Nanobody design against a DUF1990 domain protein

The site on this target, a DUF1990 domain-containing protein from Planctomycetia, is a largely hydrophobic surface of strands, loops and helices with arginines at its margins. A binder has to cover the nonpolar side chains while accommodating those charges and the exposed backbone.

Target sequence: MLLFRKPTPEKIQRFLAEQAEHPLSYDDVGVTQGVSSSGYVRDHSRVLLGSGMAVFSAAQAALQDWQQFRVGWVEAQPADTPIETGQLIAVVARSMGLWWLNACRIVSVLEEQGSQPKFGFAYGTLPDHIGAGEERFLVEMDEHQQVWYDILAFSRPQHPLVRLGYPWMRIMQKRFGRDSTARMQRLVCDSESQAGR

Starting nanobody: QVQLQESGGGLVQAGGSLRLSCAASGTTFGFIAMGWYRQAPGKERELVAGILLSGSTDYADSVKSRFTISRDNAKNTVYLQMNSLKPEDTAVYYCAATGFFGGDGPYWGQGTQVTVSS

A model of the two together, with the target as the first chain:
């Protein structure tokens, strides 16, 4: 949904309630988990956050608090939405003097414990989104105790009426990948400095 | 290369009407959004009215029922019909347009003065 003014919390709640009754706007649910990606544009960003369990725990907490969205021009709302399959989230972005209000549903949660822990989730688009697809947010620790933040998205144009706006969405998606990874690195760096006193 | 040219501003008595026009040139695909903003001395620029390619409109509360926005997509032109003008409507009125592609806007006109006398 494209708007001239920032949507109010009340407008966002009505929008999410309306969207809750709709199916996902794309067919290949799980495309970020290895389902066929034919016909989708792939976006992938992966950055090193640091090493060790303290870094992993800080990164996991940041994802649970939607901190990866706090980049100044994007918001995830409600900000306290739990990371659970079926939960709805509004992604609100300001670009080029307009506001973009989009609804997504969490379609999967990944959680692994042990020596190489992982925490992540994917959400998929609902109707009235300018594009259609799925985005996965992942923090993981490898065999060398390195902690990574990984964003993987697959998208395609949706409706004929909004198809011309899809190249604009592509640019916002690339910017988000850069700003979100930078945000997560800063958060984890600040947490390490406090812990390593 | 996109240029916005406003016209139709001027001096008018309270209760009067004006029609603003904004013609755009230098685009192949047109605009997903066009609108009017205003800025009075010492105040921030505010949205007056906006119209999407779909025909959906948005108005500032202070101008609802008095102002009407419309667009002619074939001419890449947006209009603001301003009726029942008040001294509080005195401002510089700016046309704005946003294209379909990233980096394609927002574009701004140079502004046209509207002055409403009592």
């Amino acid at each position: 949904m494209l708007l001239f003014r920032k949507p109010t919390p009340e407008k966002i709640q009505r929008f999410l309630a309306e969207q809750a009754e709709h199916p996902l706007s794309y067919d290949d649910v799980g495309v970020t988990q290895g389902v066929s990606s034919s016909g989708y544009v792939r976006d992938h960003s992966r950055v090193l956050l640091g090493s060790g369990m303290a870094v992993f725990s800080a990164a996991q907490a940041a994802l649970q608090d939607w901190q990866q969205f706090r980049v100044g021009w994007v918001e995830a709302q409600p900000a306290d939405t739990p990371i659970e399959t079926g939960q709805l989230i509004a992604v609100v972005a300001r670009s080029m003097g307009l506001w973009w209000l989009n609804a997504c549903r969490i379609v999967s949660v990944l959680e692994e414990q042990g020596s190489q822990p992982k925490f992540g989730f994917a959400y998929g688009t609902l109707p009235d989104h300018i594009g259609a697809g799925e985005e996965r947010f992942l923090v993981e620790m490898d065999e060398h105790q390195q902690v990574w933040y990984d964003i993987l998205a697959f998208s395609r144009p949706q409706h004929p009426l909004v198809r011309l706006g899809y190249p604009w969405m592509r640019i916002m998606q690339k910017r988000f990948g850069r700003d979100s990874t930078a945000r997560m690195q800063r958060l984890v760096c600040d947490s390490e400095s406090q812990a390593g006193r | 290369q996109v240029q916005l040219q406003e016209s139709g501003g001027g001096l008018v008595q309270a209760g009067g009407s004006l029609r603003l026009s904004c013609a755009a040139s230098g685009t192949t695909f047109g605009f997903i959004a066009m609108g009017w903003y205003r800025q009075a001395p010492g105040k921030e620029r505010e949205l007056v009215a906006g119209i999407l390619l779909s025909g959906s409109t948005d108005y500032a509360d202070s101008v609802k029922s008095r102002f009407t926005i419309s667009r002619d997509n074939a001419k890449n032109t947006v209009y603001l019909q301003m009726n029942s003008l008040k001294p509080e409507d005195t401002a510089v009125y700016y046309c704005a347009a946003t294209g379909f592609f990233g980096g394609d806007g927002p574009y701004w006109g140079q502004g046209t003065q509207v002055t409403v006398s009592s």

No binder described here was made or assayed, and all structures and binding effects are predictions. Numbering is sequential along each chain and follows no antibody scheme. Swaps were always in the binder, each step building on the best design so far, called the parent.

Step 1 was G30P/T98S/G103I. G30 in CDR1 had no steady contact. In CDR3, T98 hydrogen-bonded to the backbone of target M96 and lay against target M96, L98 and W168, while G103 only grazed M96. The set was predicted to benefit binding and became the parent. S98 kept the hydrogen bond but left W168, I103 reached target I171, and P30 made no steady contact. The added hydrophobic cover may have helped, though no swap could be credited alone.

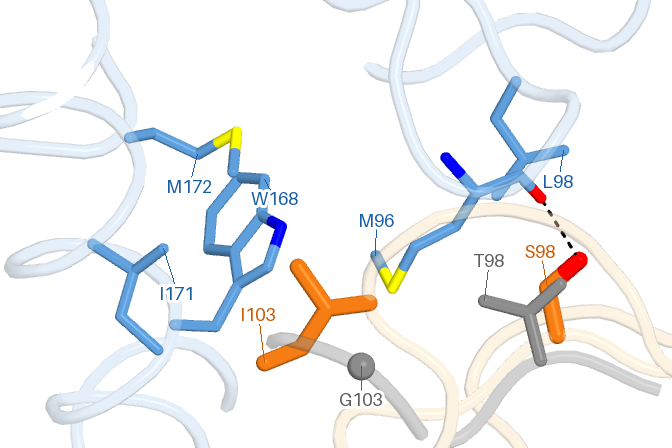
T98S and G103I near target M96, L98, W168, I171 and M172, with old side chains gray, new ones orange and target residues blue. Dashes in these pictures mark polar contacts in a single prediction; the text counts only contacts that most of the models share.

Step 2, S98G, removed the serine that bonded to the target M96 backbone and touched target M96 and L98. Relative to the parent, the modelled interaction was far weaker. Glycine held no steady contact, and binder I32 lost target W100. The small hydroxyl side chain probably anchored the base of CDR3.

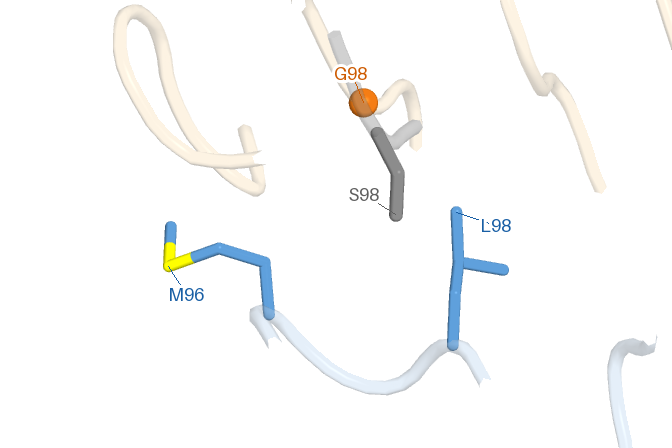
S98G beside target M96 and L98.

Step 3, G105L, replaced a CDR3 glycine that brushed target M96 and G97. The variant was expected to bind about as well as the parent, which stayed in place. Leucine also only brushed those residues, so its bulk apparently found little to fill. Elsewhere, binder F29 met target L164 and binder D104 paired with target R175, without net gain.

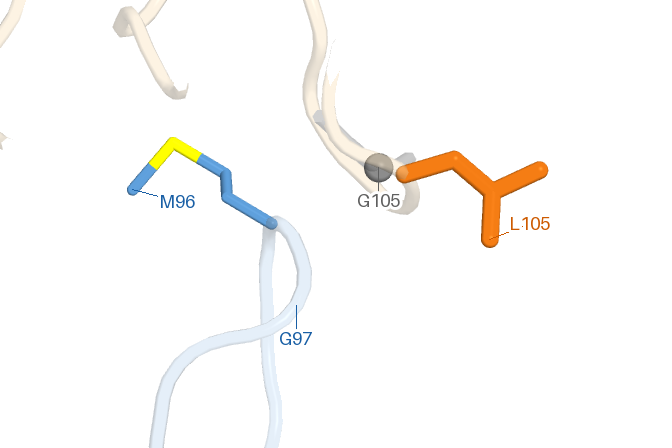
G105L beside target M96 and G97.

Step 4 was D58Y/F100I/I103F. D58 in CDR2 touched target F4 and formed a salt bridge with target R5, F100 lay against target L161, G165 and W168, and I103 met target I171. The variant behaved in prediction as a badly compromised binder. It had no reliable pose, but losing the charge pair and reshaping the side chains facing the helices were both plausible causes.

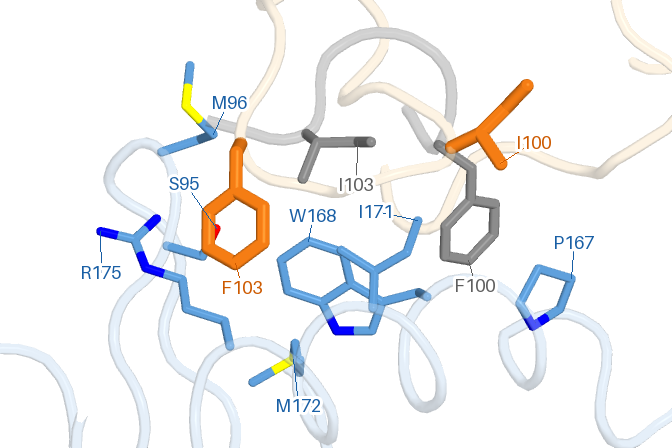
F100I and I103F with target S95, M96, P167, W168, I171, M172 and R175.

Step 5 was G50V/L52D/G99A. In CDR2, G50 skimmed target F4 and L52 rested on target L2 and F4, while G99 in CDR3 skimmed target M96. With these swaps the binder was expected to bind far worse. No dependable pose emerged. Aspartate may have been a poor match for the nonpolar patch, or the glycine positions may have lacked room.

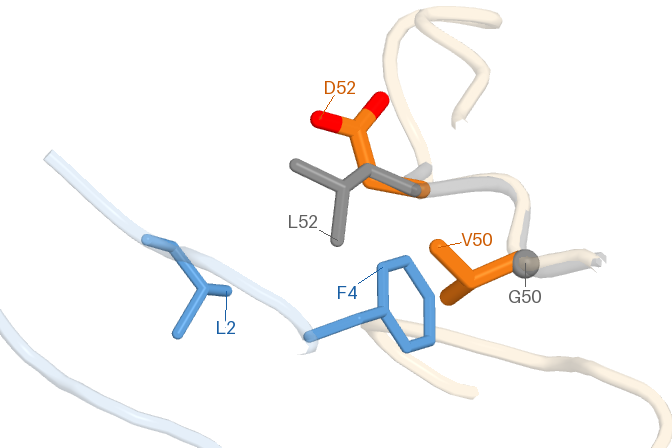
L52D and G50V near target L2 and F4, with the variant laid onto the parent's pose.

Step 6 was I32A/G99Y/P106L. I32 in CDR1 nestled against target L2, L98 and W100, G99 grazed target M96, and P106 in CDR3 sat on target G97. The combination was predicted to be highly detrimental, and its placement was uncertain. Alanine presumably left a hydrophobic gap, while the other swaps could have distorted CDR3.

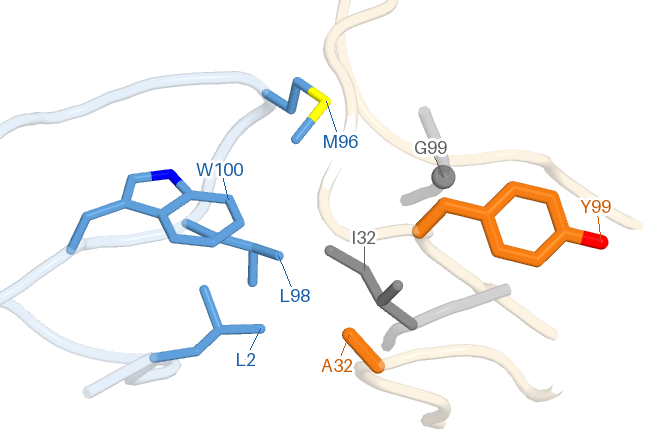
I32A and G99Y with target L2, M96, L98 and W100.

Step 7, D58I/G99Q/G102L, replaced the aspartate paired with target R5 and two CDR3 glycines that lightly touched target M96. The computed interaction was much weaker than the parent's, with no settled pose. Isoleucine could not pair with arginine, although crowding in CDR3 was an equally possible cause.

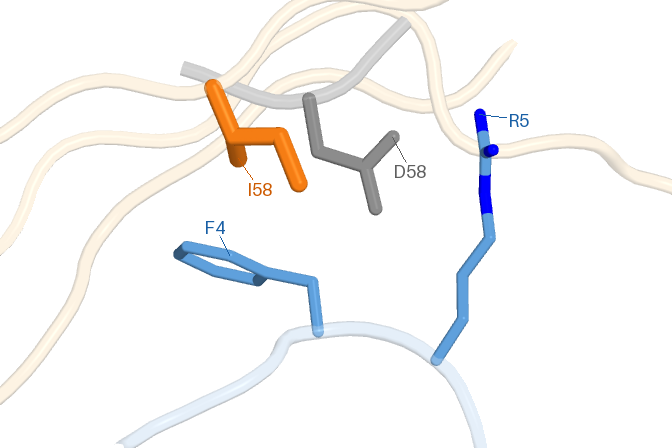
D58I beside target F4 and R5.

Step 8 was I32F/D58L/S98Y. I32 had covered target L2, L98 and W100, D58 had paired with target R5, and S98 had bonded to the target M96 backbone. This variant was expected to bind far less tightly and could not be placed with confidence. The salt bridge was again forfeited, and the aromatic rings may have been too large for their positions.

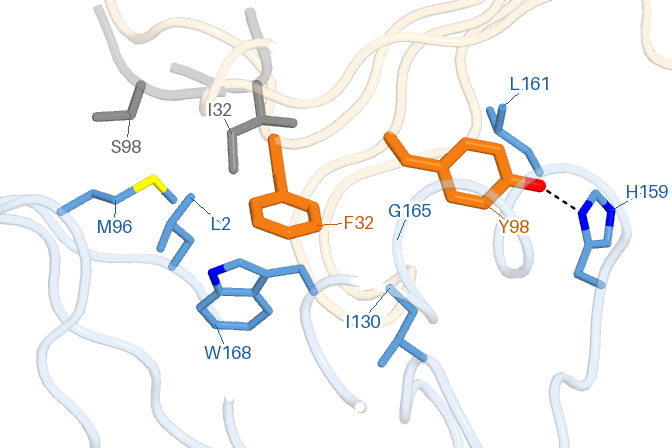
I32F and S98Y among target L2, M96, I130, H159, L161, G165 and W168.

Step 9 was L53N/F100H/G105D. L53 in CDR2 rested on target L161, F100 on target L161, G165 and W168, and G105 brushed target M96 and G97. The variant was modelled as a much poorer binder. N53 only grazed target L164, and H100 and D105 only grazed M96, while binder I32 traded target W100 for L164 and W168. The polar replacements probably suited the greasy helical face poorly.

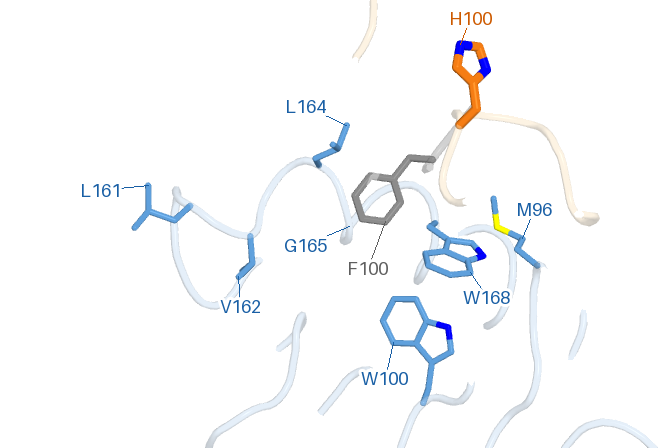
F100H with target M96, W100, L161, V162, L164, G165 and W168.

Step 10 was A33P/G50V/I103T. A33 in CDR1 fitted against target F4 and L98, G50 skimmed F4, and I103 met target I171. Given these swaps, the binder was predicted to bind much worse, and no trustworthy pose was found. Proline could have strained the backbone, valine crowded F4, or threonine offered too little nonpolar surface.

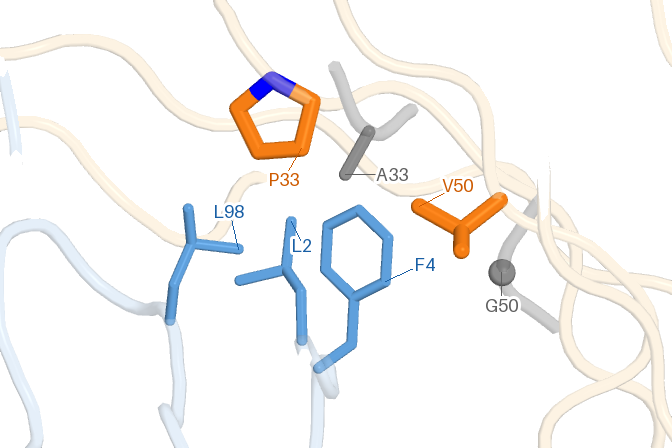
A33P and G50V near target L2, F4 and L98.

Step 11, G105Y, returned to the glycine that brushed target M96 and G97. The swap was predicted to be beneficial and became the parent. Tyrosine itself only grazed M96, but binder D104 gained hydrogen bonds to target S95 and the M96 backbone, and binder F100 reached target W100. The benefit seemed indirect, perhaps a shift of the loop that leucine had not produced.

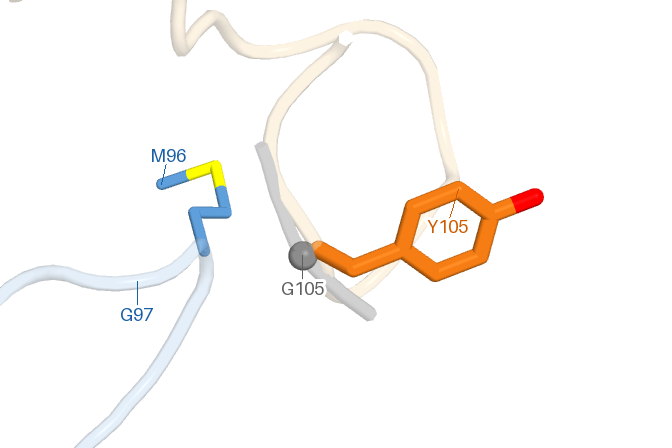
G105Y beside target M96 and G97.

Step 12 was G99N/G102S/Y105G. G99 and Y105 lightly touched target M96, and G102 had no steady contact. The modelled interaction was stronger than the parent's, so this variant was carried forward. All three new residues only brushed the target, and the contacts gained in step 11 disappeared. Instead, the backbone of binder I103 hydrogen-bonded to target S95 and the M96 backbone, and the residue reached target W168. The swaps together probably seated CDR3 better, making the tyrosine dispensable.

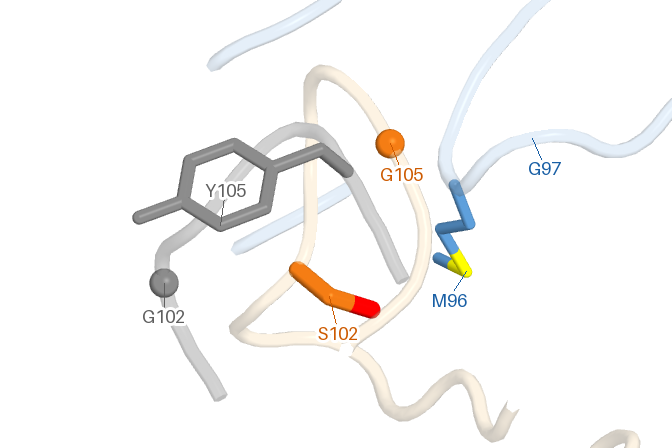
Y105G and G102S near target M96 and G97.

Step 13, Y59F, removed the hydroxyl from a CDR2 residue whose backbone hydrogen-bonded to target R5. The variant was expected to bind about as tightly as the parent and was not kept. F59 made the same bond, suggesting that the hydroxyl contributed little.

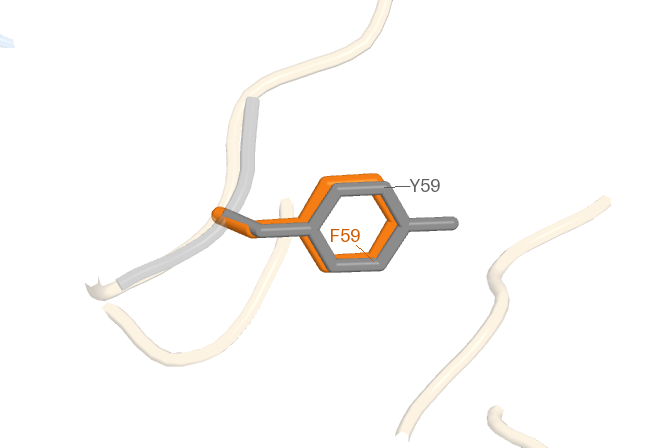
Y59F, with no target residue close enough to be drawn.

Step 14, P106I, replaced a proline that now only skimmed target M96 and G97. The variant behaved in prediction as a weaker binder. Isoleucine pressed more closely on both residues, and binder L52 gained target L98, but binder I103 lost target W168. Proline's rigidity may have been worth more than the added packing.

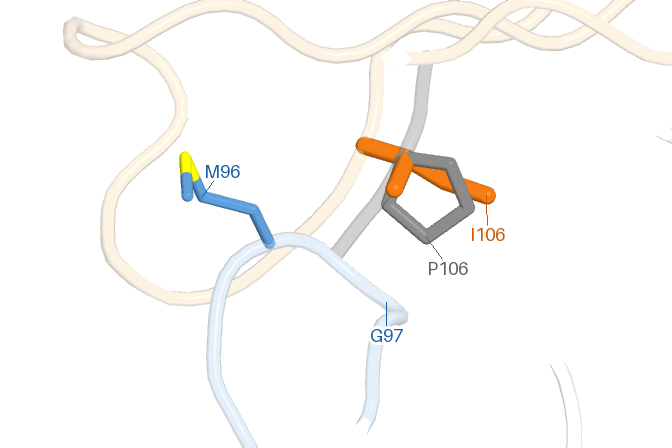
P106I beside target M96 and G97.

Step 15 was S98T/S102G/I103G. S98 bonded to the target M96 backbone and S102 grazed M96, while I103 made its backbone bonds to target S95 and M96 and lay against target W168, I171 and M172. With these reversions the binder was expected to bind worse. T98 touched target M96 and L98 without the hydrogen bond, G102 had no steady contact, and G103 only grazed M96. Binder D104 also lost its salt bridge with target R175. Losing the I103 contacts likely mattered, though that swap was not isolated.

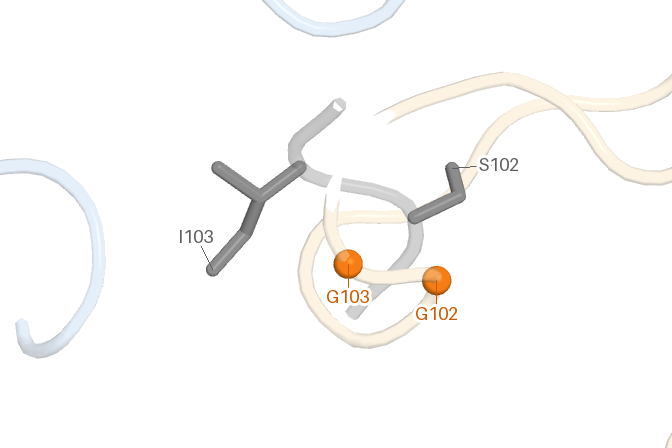
I103G and S102G, with the parent laid onto the new pose and no target residue close enough to be drawn.

The best design came from step 12 and differed from the start by G30P/T98S/G99N/G102S/G103I. It had a confidently modelled interface and was predicted to bind far better than the starting nanobody.

Final nanobody: QVQLQESGGGLVQAGGSLRLSCAASGTTFPFIAMGWYRQAPGKERELVAGILLSGSTDYADSVKSRFTISRDNAKNTVYLQMNSLKPEDTAVYYCAASNFFSIDGPYWGQGTQVTVSS

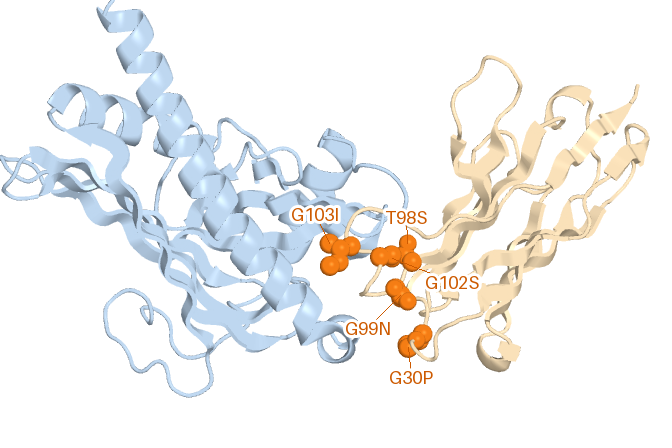
The final complex, with the target pale blue, the binder pale orange and side chains that differ from the start as orange spheres.

Overall, the predictions favored hydrophobic cover secured by polar anchors. Binder F100 and I103 covered the target helices from L161 to M172, I32 lay on target M96, L98 and W100, and A33, L47 and L52 surrounded target F4. Binder S98 and the I103 backbone gripped target M96, while acidic D58 and D104 paired with target R5 and R175. Positions 59 and 105 tolerated some variation. The clearest swaps to avoid were glycine at 98 and isoleucine in place of P106. Losing D58, adding valine at 50, and making 52, 53, 100 or 103 polar also looked unfavorable, though only ever in combination with other swaps.